# Substitutions in a minibinder against a LytTR-type domain

The target was a bacterial protein containing an HTH LytTR-type domain, and the sequence used here may be just one domain of it. The site spanned several strands, their neighbouring loops and a little helix, with two tyrosines set among serines and charged side chains.

The target sequence: MKVTIELESVKEPYAEIHAKEITEEITKAVSLLEGEYRESILAVERDEKYIILKPEEIYMVRVEKEKVVVYTTRDFYYARSRLYEMEQRLGKDFLRISKTTIVNLNQLDSVEPSFSGTMYLKLKNGCKDYISRKYLPQFKKYLGL

The starting binder, 79 residues long: GEEEKRRLVAKFERLAAEMRRAFDNNELDIDSLYYYAAGMTLTALEIEDPRVMDYLTIRADDLLDYYEERVEAREAAAQ

Backbone model:
């Protein structure tokens, strides 16, 4: 891809991409230009090893027994980051559902109302948690409820 | 069964009592509060009785809100 940069008197920078087709490289460039680019990998720990995960592998991030636990399809790992740092790194497909839990919305299996009028969720890997009352309005908005 | 449910309820109540004791002793900070609340919620989620599970998850959420406000107020008053 040829790239040129021209300096001109504009209020905000802008870019145009001319191509016959949209490639993966073009998609990445557009994402960078439209917002803050984040590398979509996380280093987590299990059995004294660091494992690299991509966000699409992650189902749930939850505080458990003074550790931040990251759940995948079949396994779990420990993060050294605090929950709010994980929230910032995981991106738009993840939603905080309580002060203790973040879930991957792409992995949502079911949502059920509770007797008290809040909700429980289950993810496709079998993880489950409670949506706290403070986070319920945001959660409902995401689901179009 | 009933024995496992009683065990889980007792575990929940121990965590709540430990959290209250830490608050009363001025040892509860925000990180510790979240660890207690998570433990209580996870304990409740193991209970197969849906009405007891629902009650205890709400209780954990209420306790979290209650102590968060008071920890923050105590810190503000100490300035």
């Amino acid at each position: 891809m040829k790239v040129t940069i021209e300096l001109e008197s504009v209020k905000e920078p802008y870019a145009e991409i001319h191509a016959k087709e949209i490639t993966e490289e073009i998609t990445k460039a557009v994402s960078l230009l439209e917002g803050e680019y984040r590398e979509s990998i996380l280093a987590v720990e299990r059995d004294e090893k660091y494992i690299i995960l991509k966000p699409e592998e992650i189902y749930m991030v939850r505080v458990e027994k003074e550790k931040v636990v990251v759940y995948t399809t079949r396994d779990f790992y420990y993060a050294r980051s605090r929950l709010y740092e994980m929230e910032q790194r995981l991106g738009k497909d993840f939603l905080r559902i309580s002060k203790t839990t973040i879930v991957n919305l792409n992995q949502l299996d079911s949502v059920e109302p509770s007797f008290s009028g809040t909700m429980y969720l289950k993810l496709k890997n079998g993880c489950k948690d409670y949506i706290s009352r403070k986070y319920l309005p945001q959660f409902k908005k995401y689901l179009g409820l | 069964g009933e024995e496992e449910k009683r065990r889980l309820v007792a575990k929940f109540e121990r965590l709540a009592a430990e959290m209250r004791r830490a608050f009363d002793n001025n040892e509860l900070d925000i990180d510790s509060l979240y660890y207690y609340a998570a433990g209580m919620t996870l304990t409740a989620l193991e209970i197969e009785d849906p009405r007891v599970m629902d009650y205890l998850t709400i209780r954990a959420d209420d306790l979290l809100d209650y102590y968060e406000e008071r920890v923050e107020a105590r810190e503000a008053a100490a300035q």

The binder met this surface with its second and third helices. Every structure and every verdict on binding here came from a computed prediction of the interface, with nothing measured. A script made each candidate by introducing substitutions into the incumbent, the best design up to that point, and the two were then compared.

1. The first candidate carried Y35->D on helix 2, where the tyrosine had rested against target V63 and E66. It ranked higher and became the incumbent. The aspartate stayed against target E66 and formed a hydrogen bond to its backbone. That bond may have outweighed both the nearby negative charge and the loss of contacts from helix 3 to target F115 and K134.

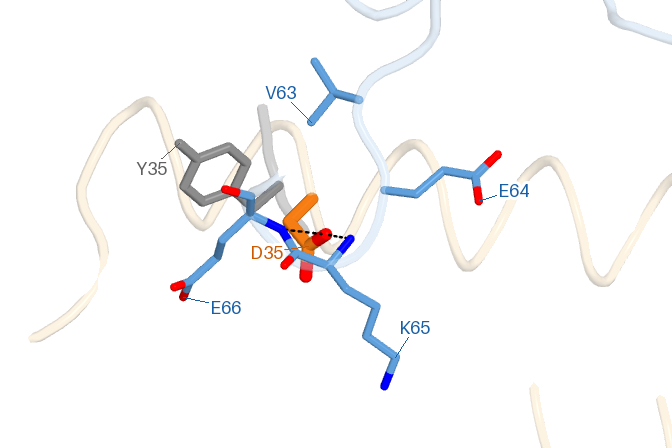
Y35->D beside target V63, K65 and E66, with the old side chain in gray, the new one in orange and target residues in blue. Throughout, dashed lines are the polar contacts of just the one model drawn; some don't hold up in repeat predictions, and the text doesn't count them.

2. One turn along helix 2, A38->L enlarged an alanine that sat against target V63 and T100. The predicted loss was large, and the alanine stayed. The binder could no longer be placed reliably on the target. Probably the helix lay too close to the surface here to make room for a leucine.

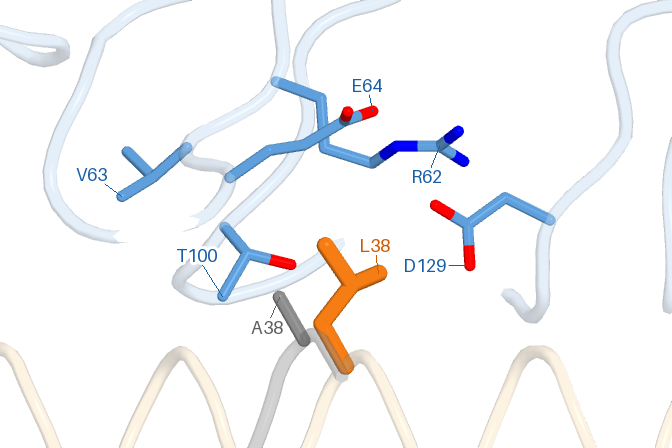
A38->L with target V63, T100 and their neighbours.

3. On helix 3, T57->I replaced a threonine that hydrogen-bonded to target Y120 and leaned on target Y130. This brought a predicted gain and was carried forward. Isoleucine gave up the hydrogen bond but lay against both tyrosines. It branches like threonine and is entirely nonpolar, so the aromatic rings seem to have favored extra hydrocarbon surface over a hydroxyl.

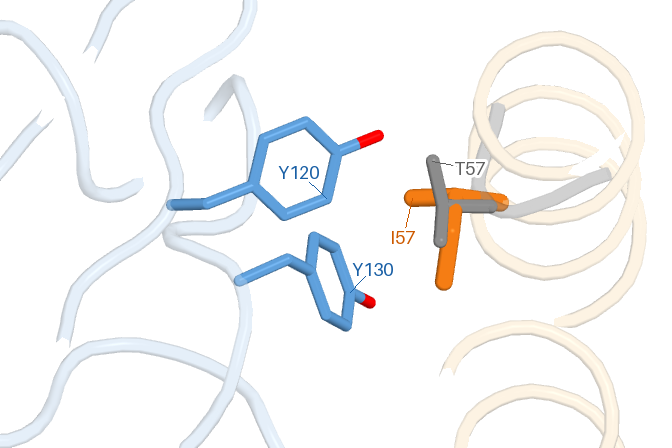
T57->I next to target Y120 and Y130.

4. D35->Y put the original tyrosine back on helix 2. In the incumbent, the aspartate touched target K65 and E66 and hydrogen-bonded to their backbone, despite sharing the glutamate's charge. The candidate ranked lower and was set aside. The tyrosine touched only target E66, while binder I58 and D61 lost contact with target R133 and S132, respectively. The backbone bonds had plausibly been worth more than the ring.

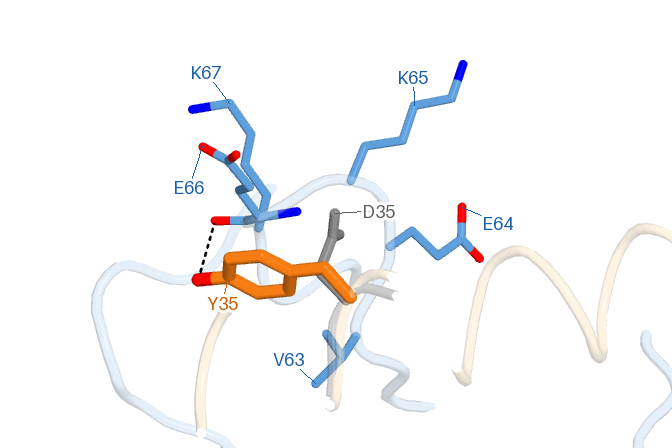
D35->Y along the target stretch from V63 to K67.

5. D35->Y + Y66->W again replaced the aspartate bonded to target K65 and E66, and also changed a helix 3 tyrosine that had no lasting contact with the target. The pair ranked higher, and both substitutions entered the incumbent. Binder Y35 now reached target V63 and E66. Binder Y34 gained contacts with target V63, T100 and the K99 backbone, although binder A38 lost touch with V63. Since D35->Y alone had ranked lower, the difference lay with the tryptophan. It made no lasting contact either, so its effect was presumably indirect, perhaps through how the helices sat together.

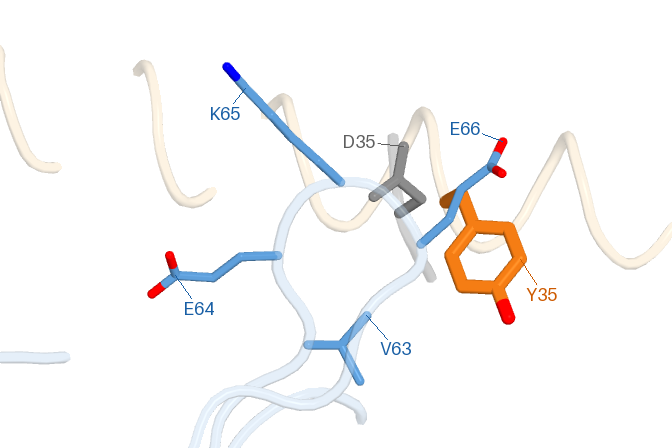
The D35->Y substitution of this pair, near target V63 and E66.

6. D54->H changed a helix 3 aspartate that hydrogen-bonded to target S114, S116 and Y120, as well as to the S116 backbone. A large predicted loss followed. Histidine settled against target S114 and F115 and bonded to the F115 backbone instead. A carboxylate can accept hydrogen bonds from several hydroxyls at once, an arrangement the bulkier ring apparently could not reproduce.

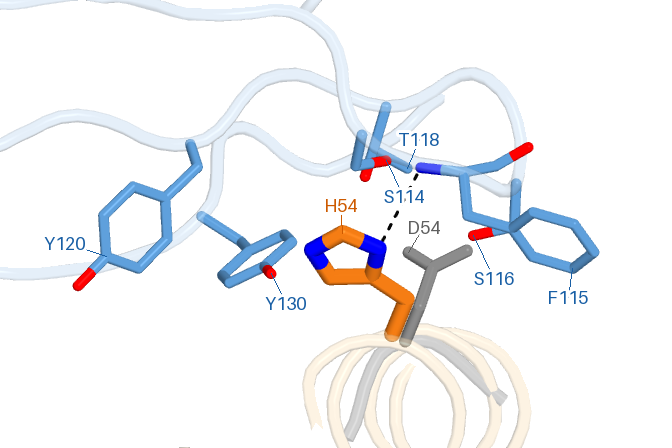
D54->H among target S114, F115, S116 and Y120.

7. At the same position, D54->T put threonine in place of the aspartate held by the target's serines and Y120. This candidate ranked far lower. Threonine only grazed target S114, F115 and S116, and binder I57 and I58 came away from target Y120 and S116, respectively. Being small and polar was evidently insufficient without the aspartate's reach and charge.

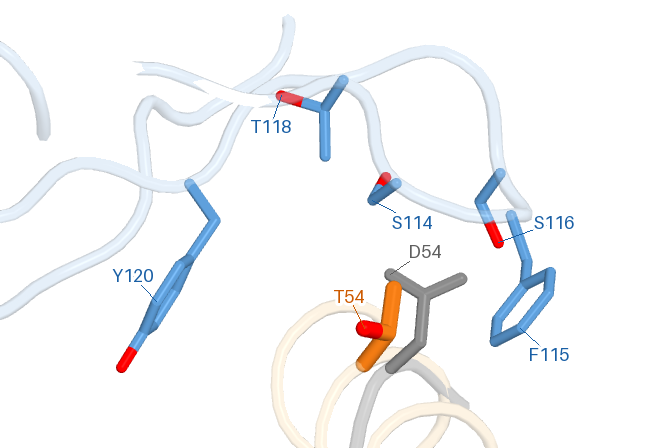
D54->T facing target S114, F115, S116 and Y120.

8. Back on helix 2, L42->W replaced a leucine lying across target R62 and E64. The result was a predicted loss, and leucine remained. Tryptophan kept both partners and added target K65, but binder Y34 lost target T100 and binder I57 lost target Y120. The large ring may have gained its local contact by shifting the rest of the interface.

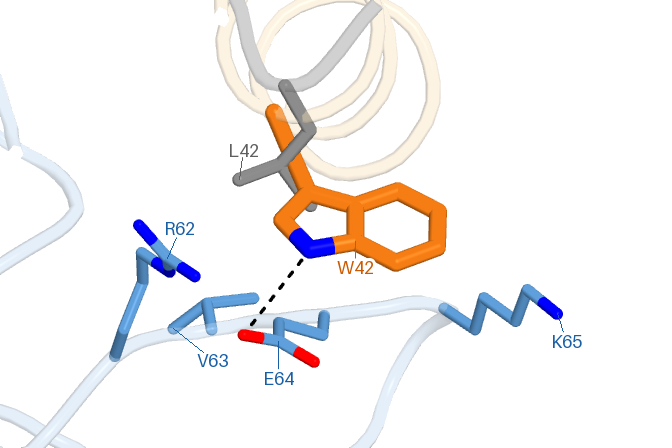
L42->W alongside target R62, E64 and K65.

9. Y35->N + I58->L altered both contact helices. The tyrosine had touched target V63 and E66, and the isoleucine target S116 and R133. Together the substitutions ranked far below the incumbent. Asparagine retained only target E66, and leucine only target R133. Thinner packing at both places was a likely cause, though neither substitution could be blamed separately.

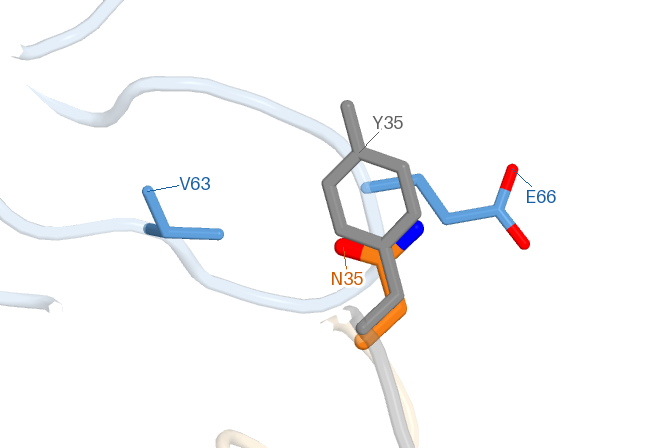
The Y35->N substitution with target V63 and E66.

10. I57->A shortened the helix 3 side chain that lay against target Y120 and Y130. It gave a large predicted loss, with no dependable arrangement of the complex. Isoleucine had outranked threonine here and now outranked alanine, suggesting that the target's tyrosines needed more nonpolar bulk than a methyl group supplied.

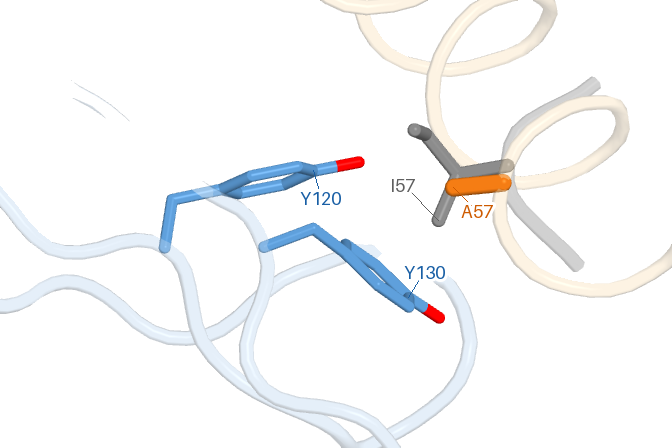
I57->A opposite target Y120 and Y130.

11. Y35->S + L42->Q made two helix 2 positions polar, replacing the tyrosine against target V63 and E66 and the leucine against target R62 and E64. The candidate ranked much lower. Serine bonded to the backbone of target K65 and E66, glutamine bonded to target R62, and further polar contacts appeared nearby. However, binder Y34 lost its hold on target V63 and the K99 backbone, and binder E68 lost its salt bridge to target K99. The new bonds, which must compete with water, perhaps failed to repay those losses. The share due to each substitution was unresolved.

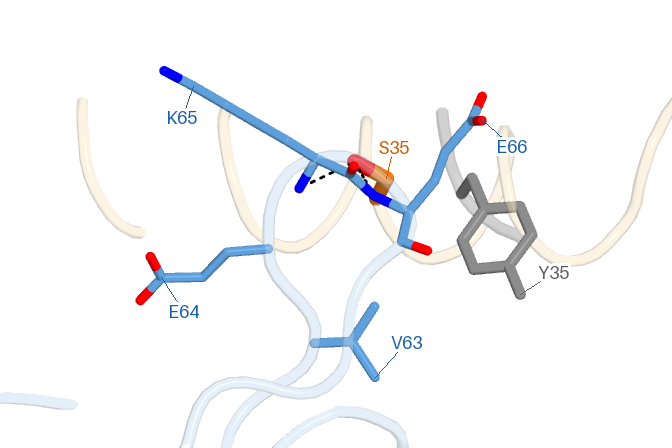
The Y35->S substitution beside target V63, K65 and E66.

12. Y34->K exchanged a helix 2 tyrosine that nestled against target V63, K99 and T100 and bonded to the K99 backbone. The predicted loss was severe, and no trustworthy docking emerged. Lysine removed the broad aromatic face and would have brought a positive charge near the target's own lysine, and either effect could have contributed.

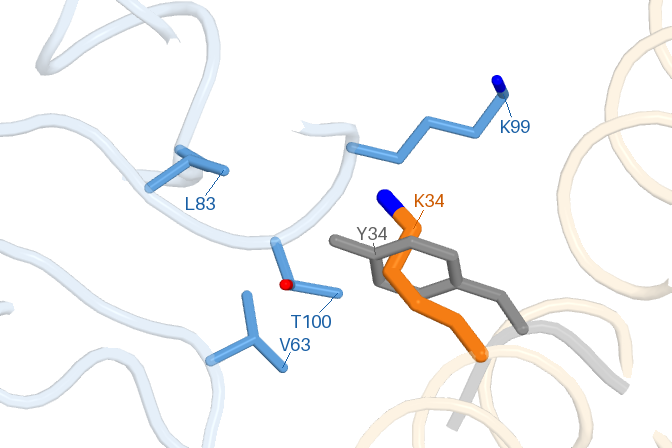
Y34->K amid target V63, L83, K99 and T100.

13. N26->G + A73->E changed a binder loop residue and a position late in helix 3, neither in persistent contact with the target. There was a predicted gain, and this candidate took over as the incumbent. The new residues made no persistent contact either, so the contacts did not explain the result. Glycine might have eased a turn, or glutamate suited an exposed stretch of helix, but neither was tried alone.

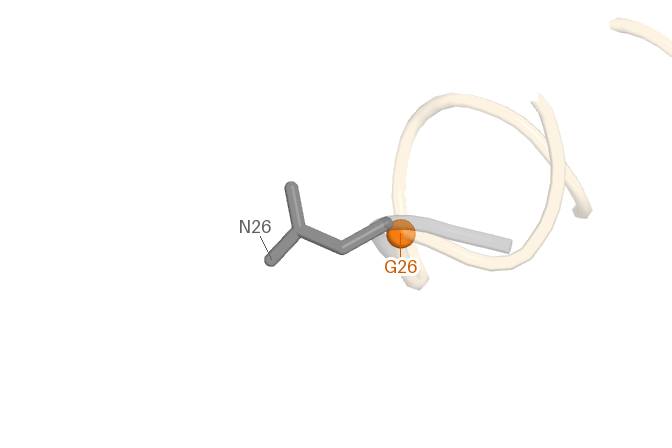
The N26->G substitution, with no target residue near enough to be drawn.

14. L45->Y replaced a helix 2 leucine whose side chain met target Y120 and D129 and whose backbone bonded to target K128. It ranked far lower, and the binder's position became uncertain. The longer, rigid ring probably did not fit where the helix ran close enough to the target to bond through its backbone.

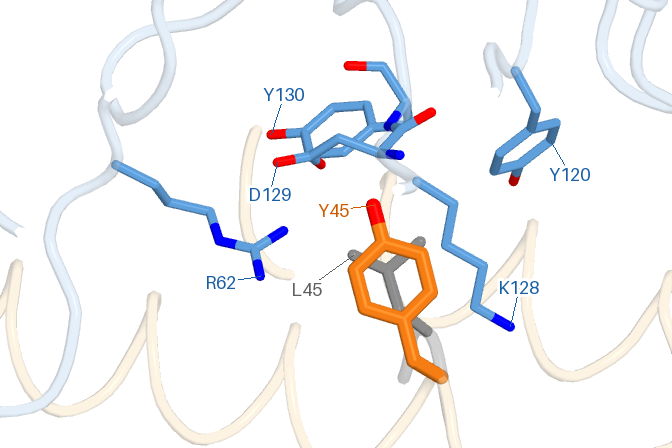
L45->Y laid onto the earlier design's pose, near target Y120, K128 and D129.

15. L42->N + D54->S changed the leucine against target R62 and E64, along with the aspartate bonded to target S114, S116 and Y120. The combination produced a large predicted loss. Asparagine merely brushed the target from R62 to K65, serine bonded only to target Y120, and binder L45 slipped off that same tyrosine. Both packing and hydrogen bonding had thinned, so either substitution may have been costly.

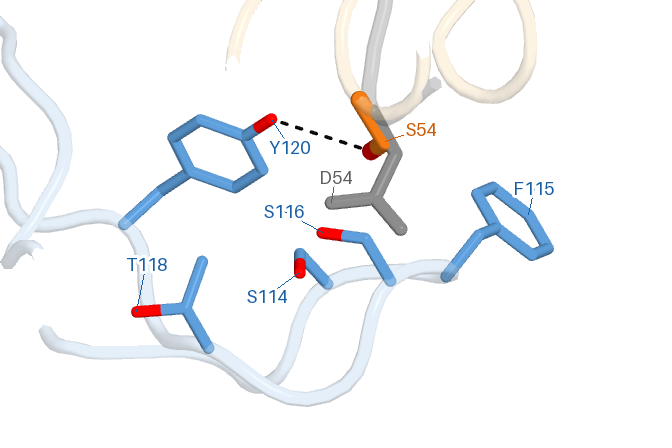
The D54->S substitution with target S114, S116 and Y120.

16. D54->A + D61->E altered two aspartates on helix 3. The first bonded to the target's serines and Y120, while the second bonded to target Y130 and formed a salt bridge with target R133. This candidate ranked far below the incumbent and yielded no reliable complex. Alanine has no side-chain hydrogen bonds to offer, which might have been enough to explain it. Whether the longer glutamate was tolerable at binder position 61 remained open.

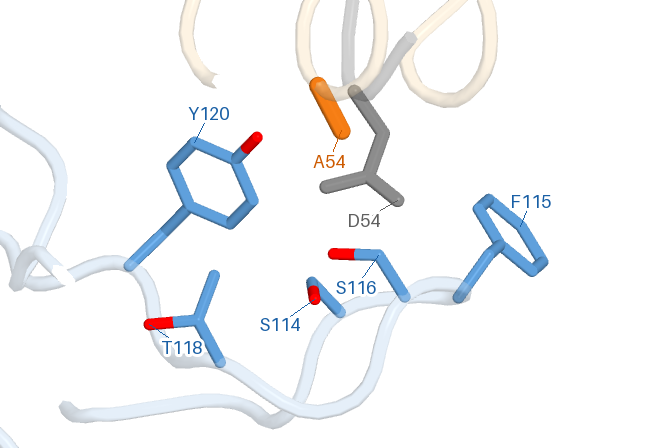
D54->A laid onto the earlier design's pose, facing target S114, S116 and Y120.

17. D61->L put a nonpolar side chain of similar shape in place of the aspartate that engaged target Y130 and R133. A large predicted loss resulted. Leucine touched target S132 instead, with neither the hydrogen bond nor the salt bridge. Binder L45 and D54 switched from target Y120 to Y130, and binder T41 lost that second tyrosine. The aspartate had probably helped keep the helices aligned on the site.

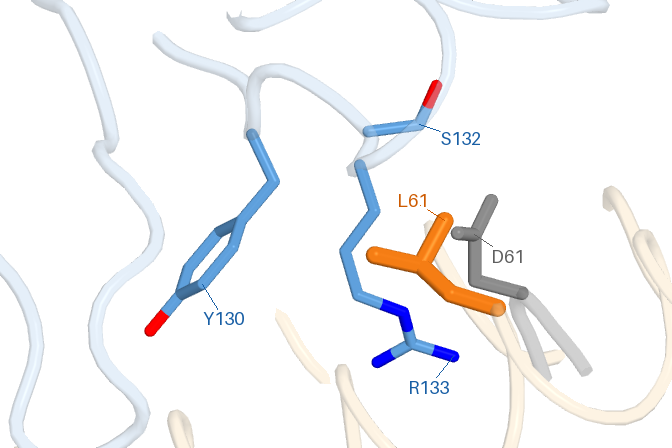
D61->L next to target Y130, S132 and R133.

18. T41->M + D61->H changed two neighbours of target Y130: a helix 2 threonine resting on it, and the helix 3 aspartate that also paired with target R133. The candidate ranked much lower, and its placement on the target was unclear. Methionine may have crowded the tyrosine, and histidine lacked the negative charge for the arginine, but the two effects could not be separated.

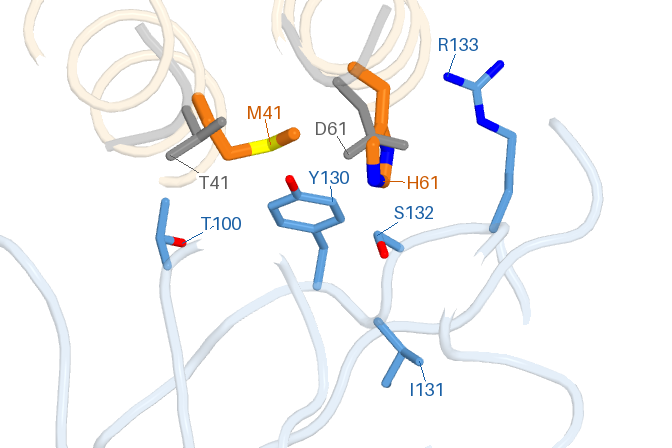
T41->M + D61->H laid onto the earlier design's pose, around target T100, Y130 and R133.

19. D54->L placed a hydrocarbon side chain where the helix 3 aspartate touched target F115 and bonded to target S114, S116 and Y120. The predicted loss was large, and no convincing bound arrangement was found. Leucine roughly matched the aspartate's shape but could not accept hydrogen bonds. As with the other replacements here, the likeliest cause was that the target's hydroxyls had lost their carboxylate partner.

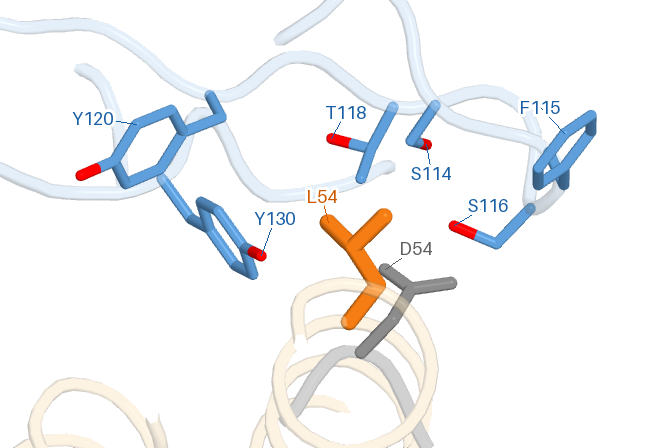
D54->L among target S114, F115, S116 and Y120.

The best design overall was candidate 13, which ranked far higher than the start and had a confidently predicted interface. It carried N26->G + T57->I + Y66->W + A73->E, with binder position 35 back at its original tyrosine.

The final sequence: GEEEKRRLVAKFERLAAEMRRAFDNGELDIDSLYYYAAGMTLTALEIEDPRVMDYLIIRADDLLDWYEERVEEREAAAQ

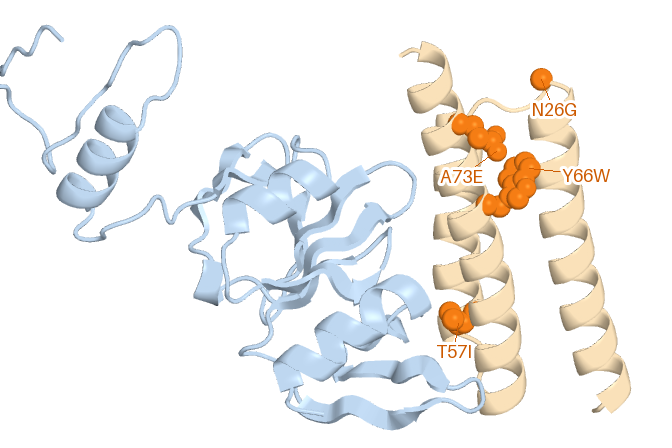
The whole final complex, with the target in pale blue, the binder in pale orange and side chains that differ from the start as orange spheres.

So what did this target want from a binder? On helix 3, the predictions favored a nonpolar residue flanked by two carboxylates. Binder D54 gathered the hydroxyls of target S114, S116 and Y120, binder I57 covered target Y120 and Y130, and binder D61 engaged target Y130 and R133. Farther along, binder D62, D65 and E68 met the positive patch of target K99, R133 and K134, though those binder positions were never varied.

On helix 2, the predictions favored closely fitted packing: tyrosine at 34 against target V63 and T100, a small alanine at 38, and leucines at 42 and 45. Binder position 35 depended on context, with aspartate ahead in direct comparisons and tyrosine carried forward alongside W66. That tryptophan and the G26 and E73 pair showed that binder residues without steady target contacts could also bring predicted gains.

The changes to avoid, according to the predictions, were added bulk at binder positions 38, 42 or 45, lysine at 34, a very small side chain at 57, and removal of the carboxylate at 54 or 61. New contacts in one place tended not to pay when established ones were lost elsewhere.